The target is a winged helix-turn-helix transcriptional regulator from Jatrophihabitans, possibly a single domain of it.

Target sequence: MTSPTRDSTTDRPLAELFTLIGRRWTLRILWELRERTLSFNDLRRAVGGMSQSVLVTRLTELFGAGLVADVAGGYRLTPDGESLAREIGHLDAWAARWATDR

Starting nanobody, numbered sequentially along the chain: EVQLVESGGGVVQPGGSLRLSCVASRISIGSSAMAWYRQTPGNQRDWLATIVSDDKKMYADSVKGRFTVSRDNAKNTVYLQMNSLRPEDTALYYCRDITSGYWGQGTLVTVSS

The two are predicted to dock like this:
Amino acid sequence: MTSPTRDSTTDRPLAELFTLIGRRWTLRILWELRERTLSFNDLRRAVGGMSQSVLVTRLTELFGAGLVADVAGGYRLTPDGESLAREIGHLDAWAARWATDR
Amino acid sequence: EVQLVESGGGVVQPGGSLRLSCVASRISIGSSAMAWYRQTPGNQRDWLATIVSDDKKMYADSVKGRFTVSRDNAKNTVYLQMNSLRPEDTALYYCRDITSGYWGQGTLVTVSS
Repeated sequence: MTSPTRDSTTDRPLAELFTLIGRRWTLRILWELRERTLSFNDLRRAVGGMSQSVLVTRLTELFGAGLVADVAGGYRLTPDGESLAREIGHLDAWAARWATDR
Repeated sequence: EVQLVESGGGVVQPGGSLRLSCVASRISIGSSAMAWYRQTPGNQRDWLATIVSDDKKMYADSVKGRFTVSRDNAKNTVYLQMNSLRPEDTALYYCRDITSGYWGQGTLVTVSS
């Protein structure tokens, strides 16, 4: 079976996603930005326990991934970011059911 | 209202260097996270470098080792030292206060022989 037209490093999008969302705070940031815009400081407060440096790093990663955008008043999810947050919500619901059955 | 003014752009040959400045008004850059971005025609703004209030610095892989971000709190100014410039570094360069979300107007850097 031949490879797709992209090279092998660009043909592993799930691995890239797991690397991104596996960083501490990233999933919580995506979750807090659902359907709203938060300033830098409000986002720090909403997530909690995160230094300015860490939040800058996470936002920078999310900007590069096309999941968060800069807007008036702060930061919000892009359409791709909102779509991902919905998938995370489905996974969260699955995990809750799974944990109840154990 | 926050104002950020970039300067220092210009035309330079490949392998050359430039230092960009970003002077801030109505904020203290010492308590802010400040970043540099660049934009080529038809593309989104690319993040390049960030300096945070405790002087930690981060760089995009494409510029690591060639670009250095720094600041002078007394002058309320952030700098981007760009060395070993390449034609692909040609872009409009923006300073941004990540904490407040304000952008500068940009300064043009052209790298060509």

Every structure and binding effect described here is inferred by computation, not measured.

## Variant 1

Ile98, in the binder's CDR3, rests against target Phe40 and Val56 and forms a backbone hydrogen bond to Tyr75. What does p.Ile98Ser do?

Predicted affinity falls, so the starting design remains the incumbent, the best so far. The variant cannot be placed reliably on the target. Small, polar serine probably leaves a hydrophobic patch uncovered.

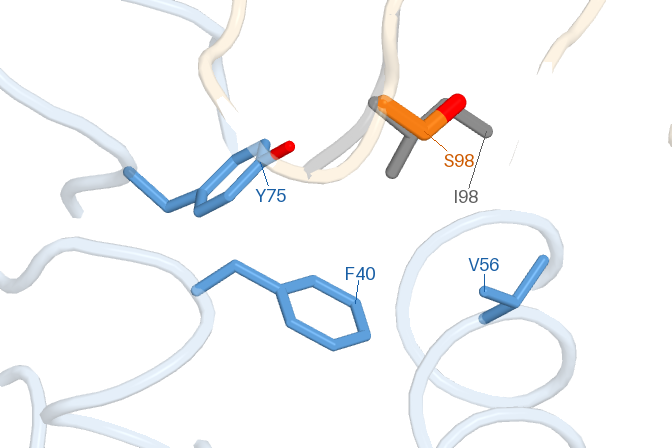
Close-up of p.Ile98Ser on the earlier pose, with the old side chain gray, the new one orange and target Phe40, Val56 and Tyr75 blue. Throughout, dashed lines are the polar contacts of just the one model drawn; the discussion ignores those that don't recur across predictions.

## Variant 2

Binder Ser32, in CDR1, grazes target Gln52, while Thr99, in CDR3, touches target Phe40. How does p.Ser32Phe + p.Thr99Gly fare?

It is a poorer predicted binder and is dropped. No dependable pose emerges. Glycine may give up useful packing, or phenylalanine may crowd the edge of the interface.

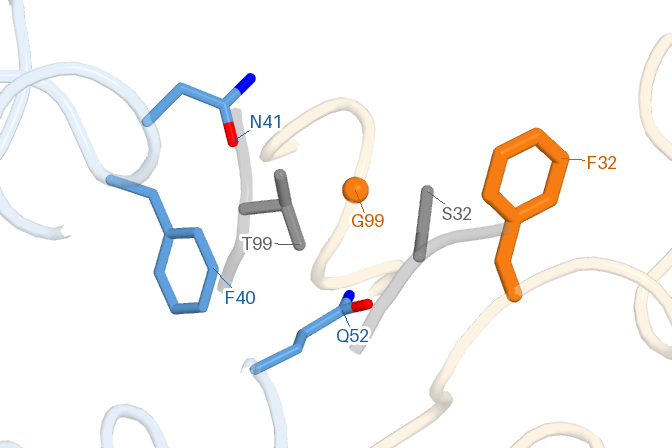
The p.Ser32Phe + p.Thr99Gly sites, with target Phe40, Asn41 and Gln52.

## Variant 3

Binder Lys56, in CDR2, has no consistent contact with the target. Does p.Lys56Ile matter?

Predicted affinity is essentially unchanged, and the incumbent stays. Isoleucine just brushes target Thr57, and binder Thr50 gains a hydrogen bond to target Thr60. These additions apparently count for little here.

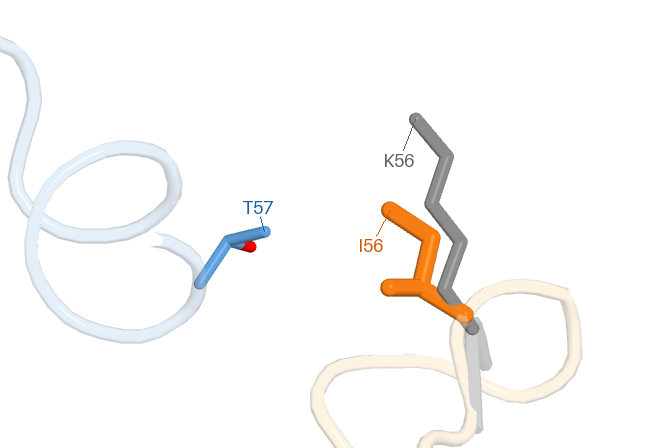
The p.Lys56Ile site by target Thr57, with the old binder laid onto the new pose.

## Variant 4

Neither binder Ser53, in CDR2, nor Gly101, in CDR3, engages the target consistently. What follows from p.Ser53Arg + p.Gly101Glu?

Predicted affinity rises sharply, and both mutations enter the incumbent. Glu101 reaches target Gly73, Arg53 finds no lasting partner, and binder Thr50 hydrogen-bonds to target Thr60. The new contacts seem too modest to explain so large a gain, and this pair alone cannot show which mutation is responsible.

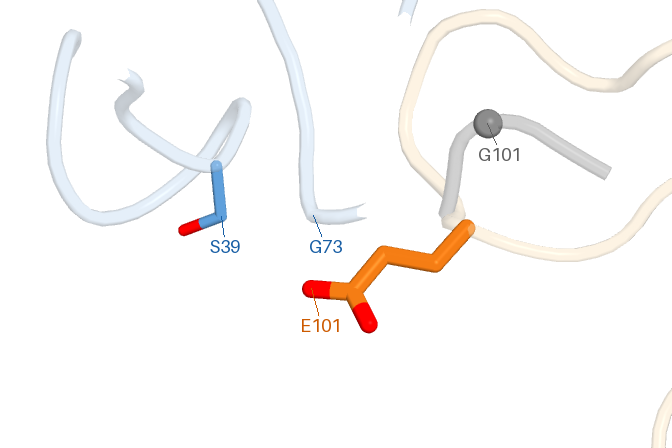
Close-up of p.Gly101Glu with target Ser39 and Gly73.

## Variant 5

Binder Met58, in CDR2, now lies against target Thr60, and Thr99 against target Phe40 and Gln52. What is the effect of p.Met58Asn + p.Thr99Leu?

The predicted effect is strongly negative, and neither mutation is kept. The binder's placement becomes uncertain. Shorter, polar asparagine may lose methionine's packing, or leucine may fit badly at 99.

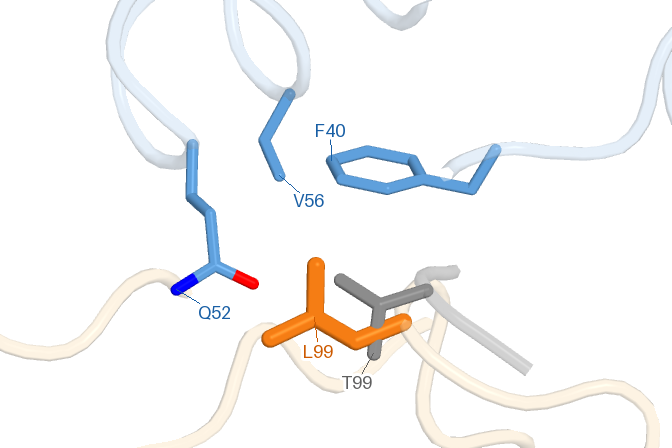
Close-up of p.Thr99Leu with target Phe40, Gln52 and Val56.

## Variant 6

Binder Ala33, in CDR1, touches target Val56, and Arg96, in CDR3, lies against target Asp70 in a salt bridge. How does p.Ala33Ile + p.Arg96Gly compare with the incumbent?

It is a much poorer predicted binder, with no trustworthy pose, and is set aside. Glycine cannot pair with the aspartate's charge, and branched isoleucine may crowd a space that suits alanine. Either or both could be responsible.

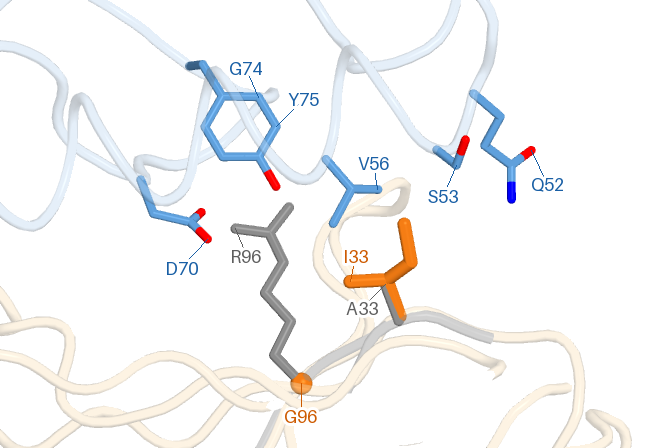
The p.Ala33Ile + p.Arg96Gly sites on the earlier pose, with target residues including Val56 and Asp70.

## Variant 7

Binder Ile98 still contacts target Phe40, Val56 and Tyr75, and Thr99 meets target Phe40 and Gln52. Which way does p.Ile98Met + p.Thr99Tyr move predicted affinity?

It rises, making this the incumbent. Met98 keeps only the Val56 contact, but Tyr99 spreads across target Gln52, Ser53 and Val56 and hydrogen-bonds to the backbone of that serine. Binder Glu101 now touches target Phe40 and bonds to its backbone, while binder Thr50 settles against target Thr60. Tyrosine's broad ring and polar tip plausibly suit this helix surface, though the two mutations are not separated.

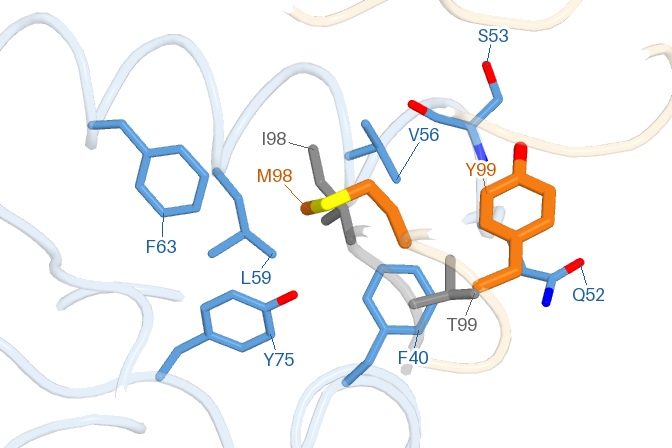
The p.Ile98Met + p.Thr99Tyr sites, with target residues including Phe40, Gln52, Ser53 and Val56.

## Variant 8

Binder Met58 spans target Thr57 and Thr60. What happens with p.Met58Gln?

Predicted affinity falls, so methionine stays. Glutamine touches Thr60 but not Thr57, and binder Thr50 loses its hydrogen bond to Thr60. The two side chains are similar in length, which suggests that methionine's nonpolar character suits the threonines' methyl groups better than an amide does.

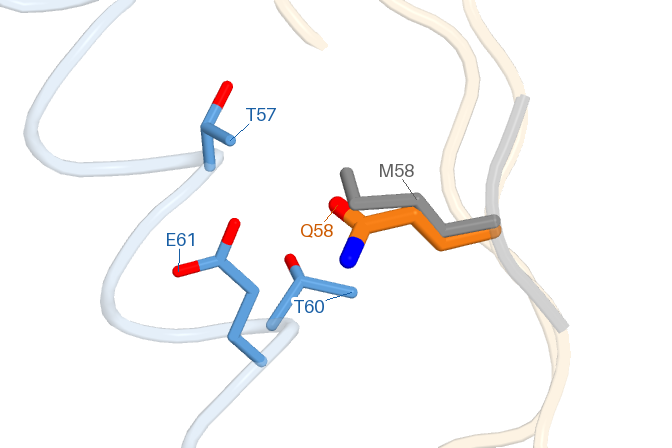
Close-up of p.Met58Gln with target Thr57, Thr60 and Glu61.

## Variant 9

With binder Met58 on target Thr57 and Thr60, and binder Arg96 salt-bridged to target Asp70, what does p.Met58Gln + p.Arg96Tyr do?

The predicted effect is strongly negative, and the incumbent stands. The complex has no reliable arrangement. Since glutamine alone cost less, the change at 96 probably adds to the damage, as uncharged tyrosine cannot form the salt bridge.

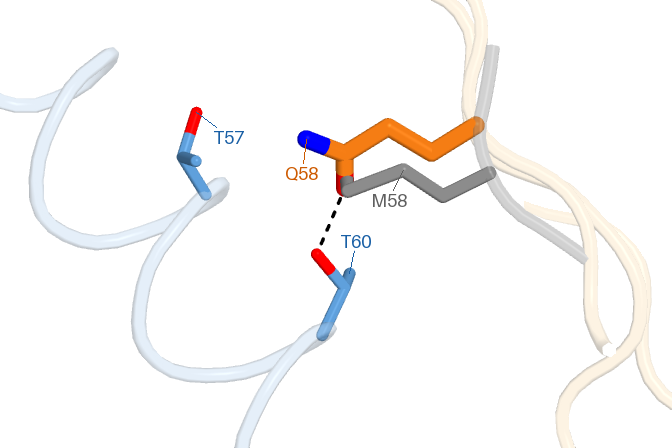
Close-up of p.Met58Gln with target Thr57 and Thr60.

## Variant 10

Binder Met98 touches only target Val56. How does p.Met98Phe fare?

This is a better predicted binder and becomes the incumbent. Phe98 retains Val56 and also reaches target Phe63 and Tyr75. A rigid ring likely fills this hydrophobic, aromatic-rich patch more fully than a slender, flexible chain.

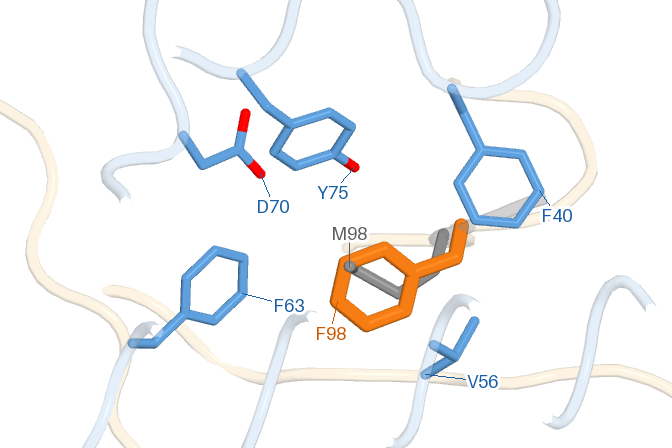
Close-up of p.Met98Phe with target Phe40, Val56, Phe63, Asp70 and Tyr75.

## Variant 11

Binder Arg53 has no lasting partner on the target. What comes of restoring the original residue with p.Arg53Ser?

Predicted affinity rises, and serine is carried forward. It makes no consistent contact either, though binder Lys56 now meets target Thr57 and binder Phe98 leaves target Tyr75. The effect is presumably indirect, perhaps through the shape of CDR2. It also suggests that the gain in variant 4 came from Glu101.

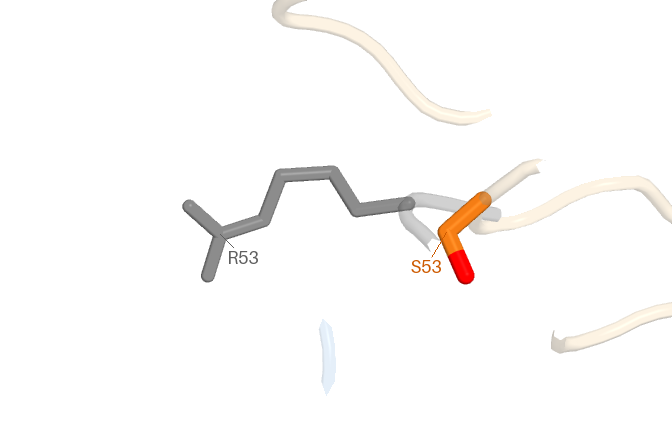
Close-up of p.Arg53Ser, with no target residue near enough to be drawn.

## Variant 12

Binder Glu101 leans on target Phe40 and hydrogen-bonds to the backbone of Phe40 and Asn41. What does the reversion p.Glu101Gly do?

The predicted effect is negative, so glutamate is retained. Glycine makes no lasting contact. Tested alone, this mutation supports a real role for Glu101 in the model, probably because its carboxylate accepts hydrogen bonds from backbone NH groups at the start of a target helix.

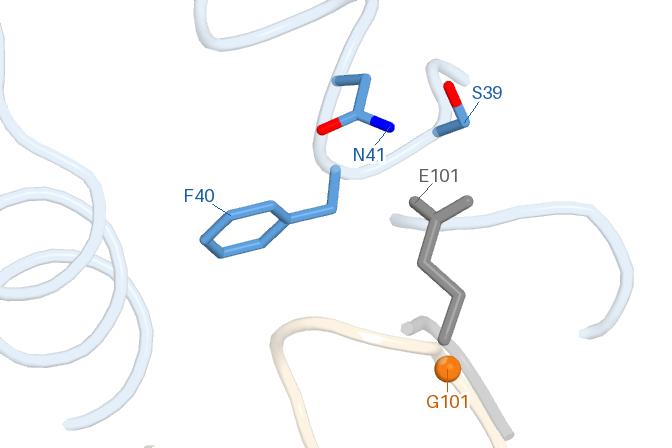
Close-up of p.Glu101Gly with target Ser39, Phe40 and Asn41.

## Variant 13

Binder Met58 now covers target Thr57, Thr60 and Glu61, while Phe98 sits among target Phe40, Val56 and Phe63. What is the result of p.Met58Leu + p.Phe98Leu?

Predicted affinity falls steeply, and the pair is discarded. Leu58 reaches only Thr60, and Leu98 trades the ring's packing for a backbone hydrogen bond to target Tyr75. Binder Lys56 also loses target Thr57. Hydrophobicity alone seems insufficient, with reach and shape mattering at one or both sites.

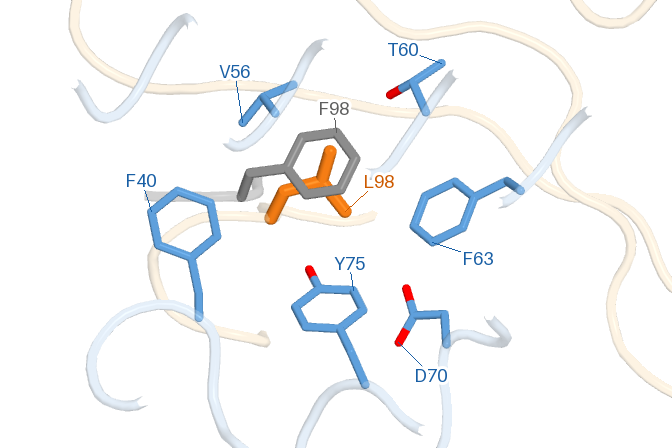
Close-up of p.Phe98Leu with target residues including Phe40, Val56, Phe63 and Tyr75.

## Variant 14

Binder Thr50, in CDR2, touches and hydrogen-bonds to target Thr60, and Phe98 contacts target Phe40, Val56 and Phe63. How does p.Thr50Ile + p.Phe98Ile fare?

It is a far poorer predicted binder and is not adopted. The pose shifts, leaving Ile50 skimming Val56 and Ile98 touching only Phe40. Binder Tyr99 and Glu101 gain contacts with target Asn41, but binder Trp47 loses target Gly64, and binder Lys56 and Met58 lose target Thr57. Removing the hydroxyl, the ring or both probably unseats the binder.

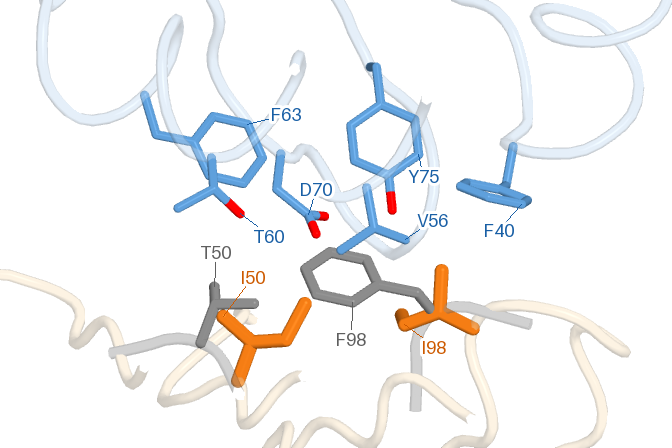
The p.Thr50Ile + p.Phe98Ile sites, with target residues including Phe40, Val56, Thr60 and Phe63.

## Variant 15

Binder Lys56 rests on target Thr57. What effect does p.Lys56Ala have?

Predicted affinity falls, and lysine stays. Alanine loses the contact. Binder Phe98 gains target Leu59 and a backbone bond to Tyr75, but binder Tyr99 loses its bond to target Ser53, and binder Glu101 leaves target Phe40. Since isoleucine was neutral in the starting design, side-chain bulk may matter here more than charge.

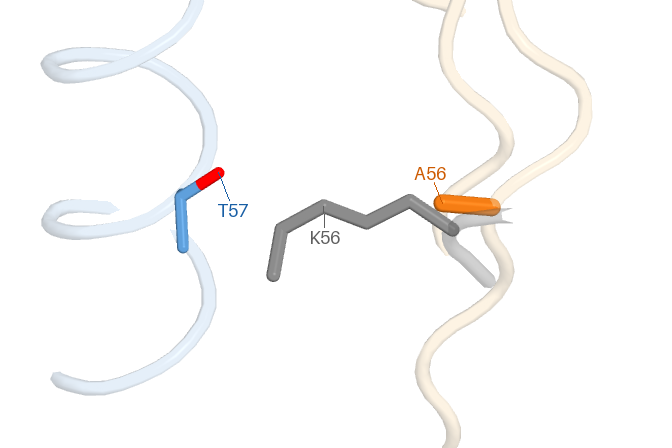
Close-up of p.Lys56Ala with target Thr57.

## Variant 16

Binder Ala33 sits against target Val56. Which way does p.Ala33Met go?

The predicted effect is negative, so alanine remains. Methionine touches target Gln52, Ser53 and Val56, but binder Tyr99 loses both its Val56 contact and its hydrogen bond to target Ser53. The larger residue appears to compete for space that tyrosine uses better.

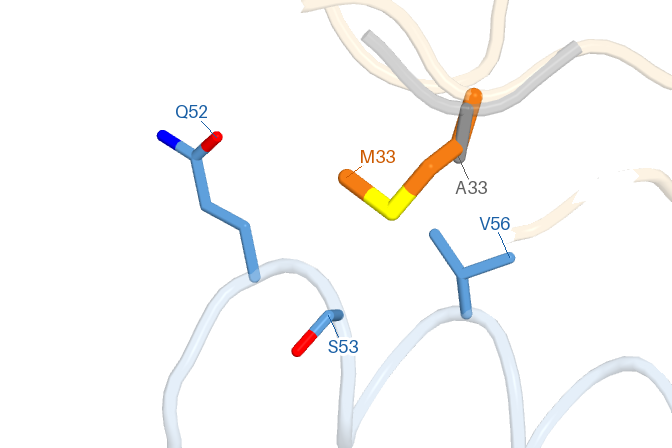
Close-up of p.Ala33Met with target Gln52, Ser53 and Val56.

## Variant 17

Binder Phe98 nestles among target Phe40, Val56 and Phe63. What does adding a hydroxyl through p.Phe98Tyr do?

It gives a poorer predicted binder, and phenylalanine is kept. Tyrosine preserves the ring's contacts and hydrogen-bonds to target Thr60. However, binder Thr50 loses its own bond to Thr60, and binder Lys56 and Met58 lose target Thr57. The hydroxyl seems to displace an existing interaction and unsettle CDR2.

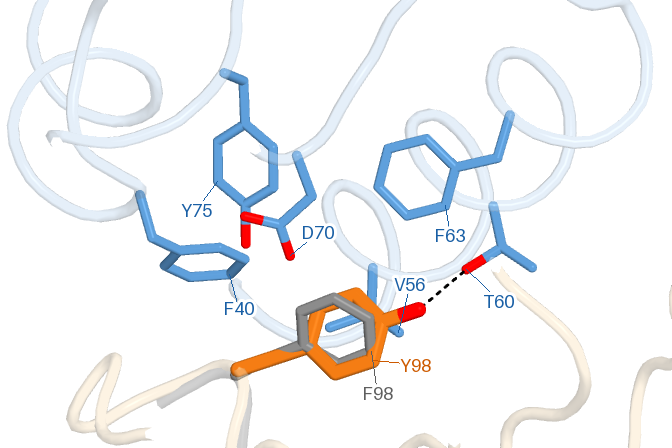
Close-up of p.Phe98Tyr with target residues including Phe40, Val56, Thr60 and Phe63.

## Variant 18

Binder Arg96 pairs with target Asp70, and Glu101 bonds to the backbone of target Phe40 and Asn41. What follows from p.Arg96Gly + p.Glu101Met?

Predicted affinity falls sharply, leaving the incumbent in place. Gly96 has no lasting contact, Met101 lies against target Gly74 and Tyr75, and binder Tyr99 loses its bond to target Ser53. Binder Val52 gains target Val56, and binder Phe98 gains target Leu59 and a backbone bond to Tyr75. These additions apparently cannot replace the lost polar anchors.

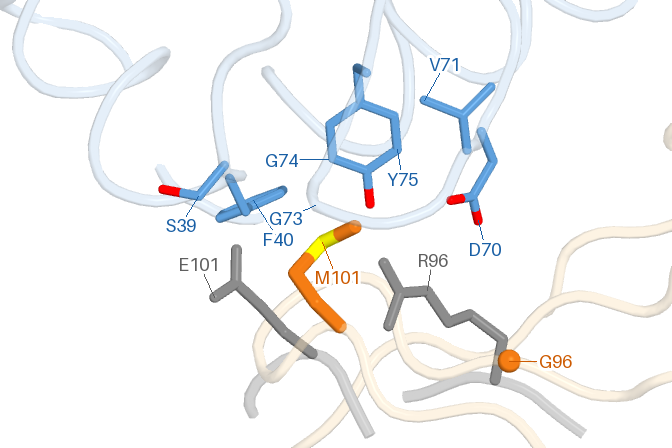
The p.Arg96Gly + p.Glu101Met sites, with target residues including Phe40, Asp70, Gly74 and Tyr75.

## Variant 19

Binder Tyr99 covers target Phe40, Gln52 and Val56 and hydrogen-bonds to the backbone of target Ser53. How does p.Tyr99Asn fare?

The predicted effect is negative, and tyrosine stays. Asparagine keeps only Phe40. Binder Phe98 picks up target Leu59 and a backbone bond to Tyr75, but binder Glu101 loses target Phe40, and binder Trp103 loses target Asp70. A short amide probably cannot span the surface that tyrosine does.

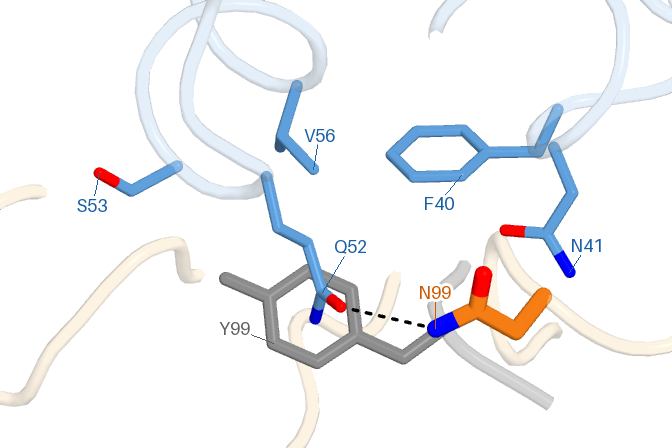
Close-up of p.Tyr99Asn with target residues including Phe40, Gln52, Ser53 and Val56.

## What the target wants

The best design is variant 11, a far better predicted binder than the start, with a confidently modelled interface. Its net change is p.Ile98Phe + p.Thr99Tyr + p.Gly101Glu.

Final sequence: EVQLVESGGGVVQPGGSLRLSCVASRISIGSSAMAWYRQTPGNQRDWLATIVSDDKKMYADSVKGRFTVSRDNAKNTVYLQMNSLRPEDTALYYCRDFYSEYWGQGTLVTVSS

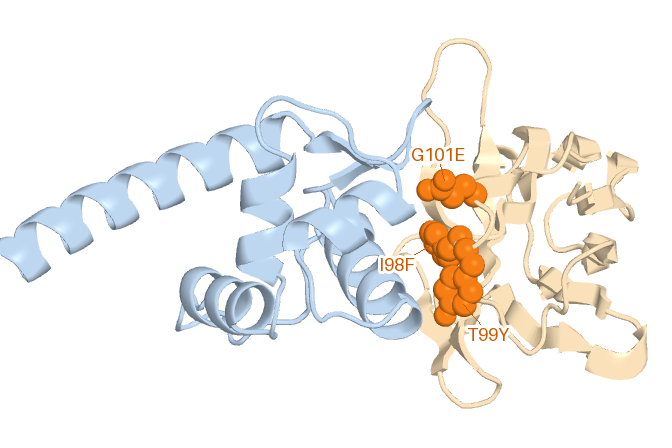
The whole final complex, with the target pale blue, the binder pale orange and side chains that differ from the start as orange spheres.

The predictions favor a CDR3 with an aromatic core and charged flanks. Binder position 98 does best with phenylalanine against target Phe40, Val56 and Phe63, and 99 with tyrosine reaching the backbone of target Ser53. Glu101 supplies an acceptor for the backbone of target Phe40 and Asn41. Arg96 appears to be needed opposite target Asp70, though it is never mutated alone.

Along the target helix bearing Thr57 and Thr60, the predictions favor the binder's long, nonpolar Met58 and a side chain larger than alanine at 56. Thr50, also never mutated alone, offers a hydroxyl to Thr60. Binder framework residues Trp47, by target Thr60, Phe63 and Gly64, and Tyr37 and Trp103, by target Asp70, complete the modelled interface but are untested.

In the binder, the predictions argue against bulk at 33, arginine at 53, amides at 58, small polar residues at 98 or 99, and a hydroxyl on the ring at 98. New contacts tend not to pay when they displace a neighbor's existing ones.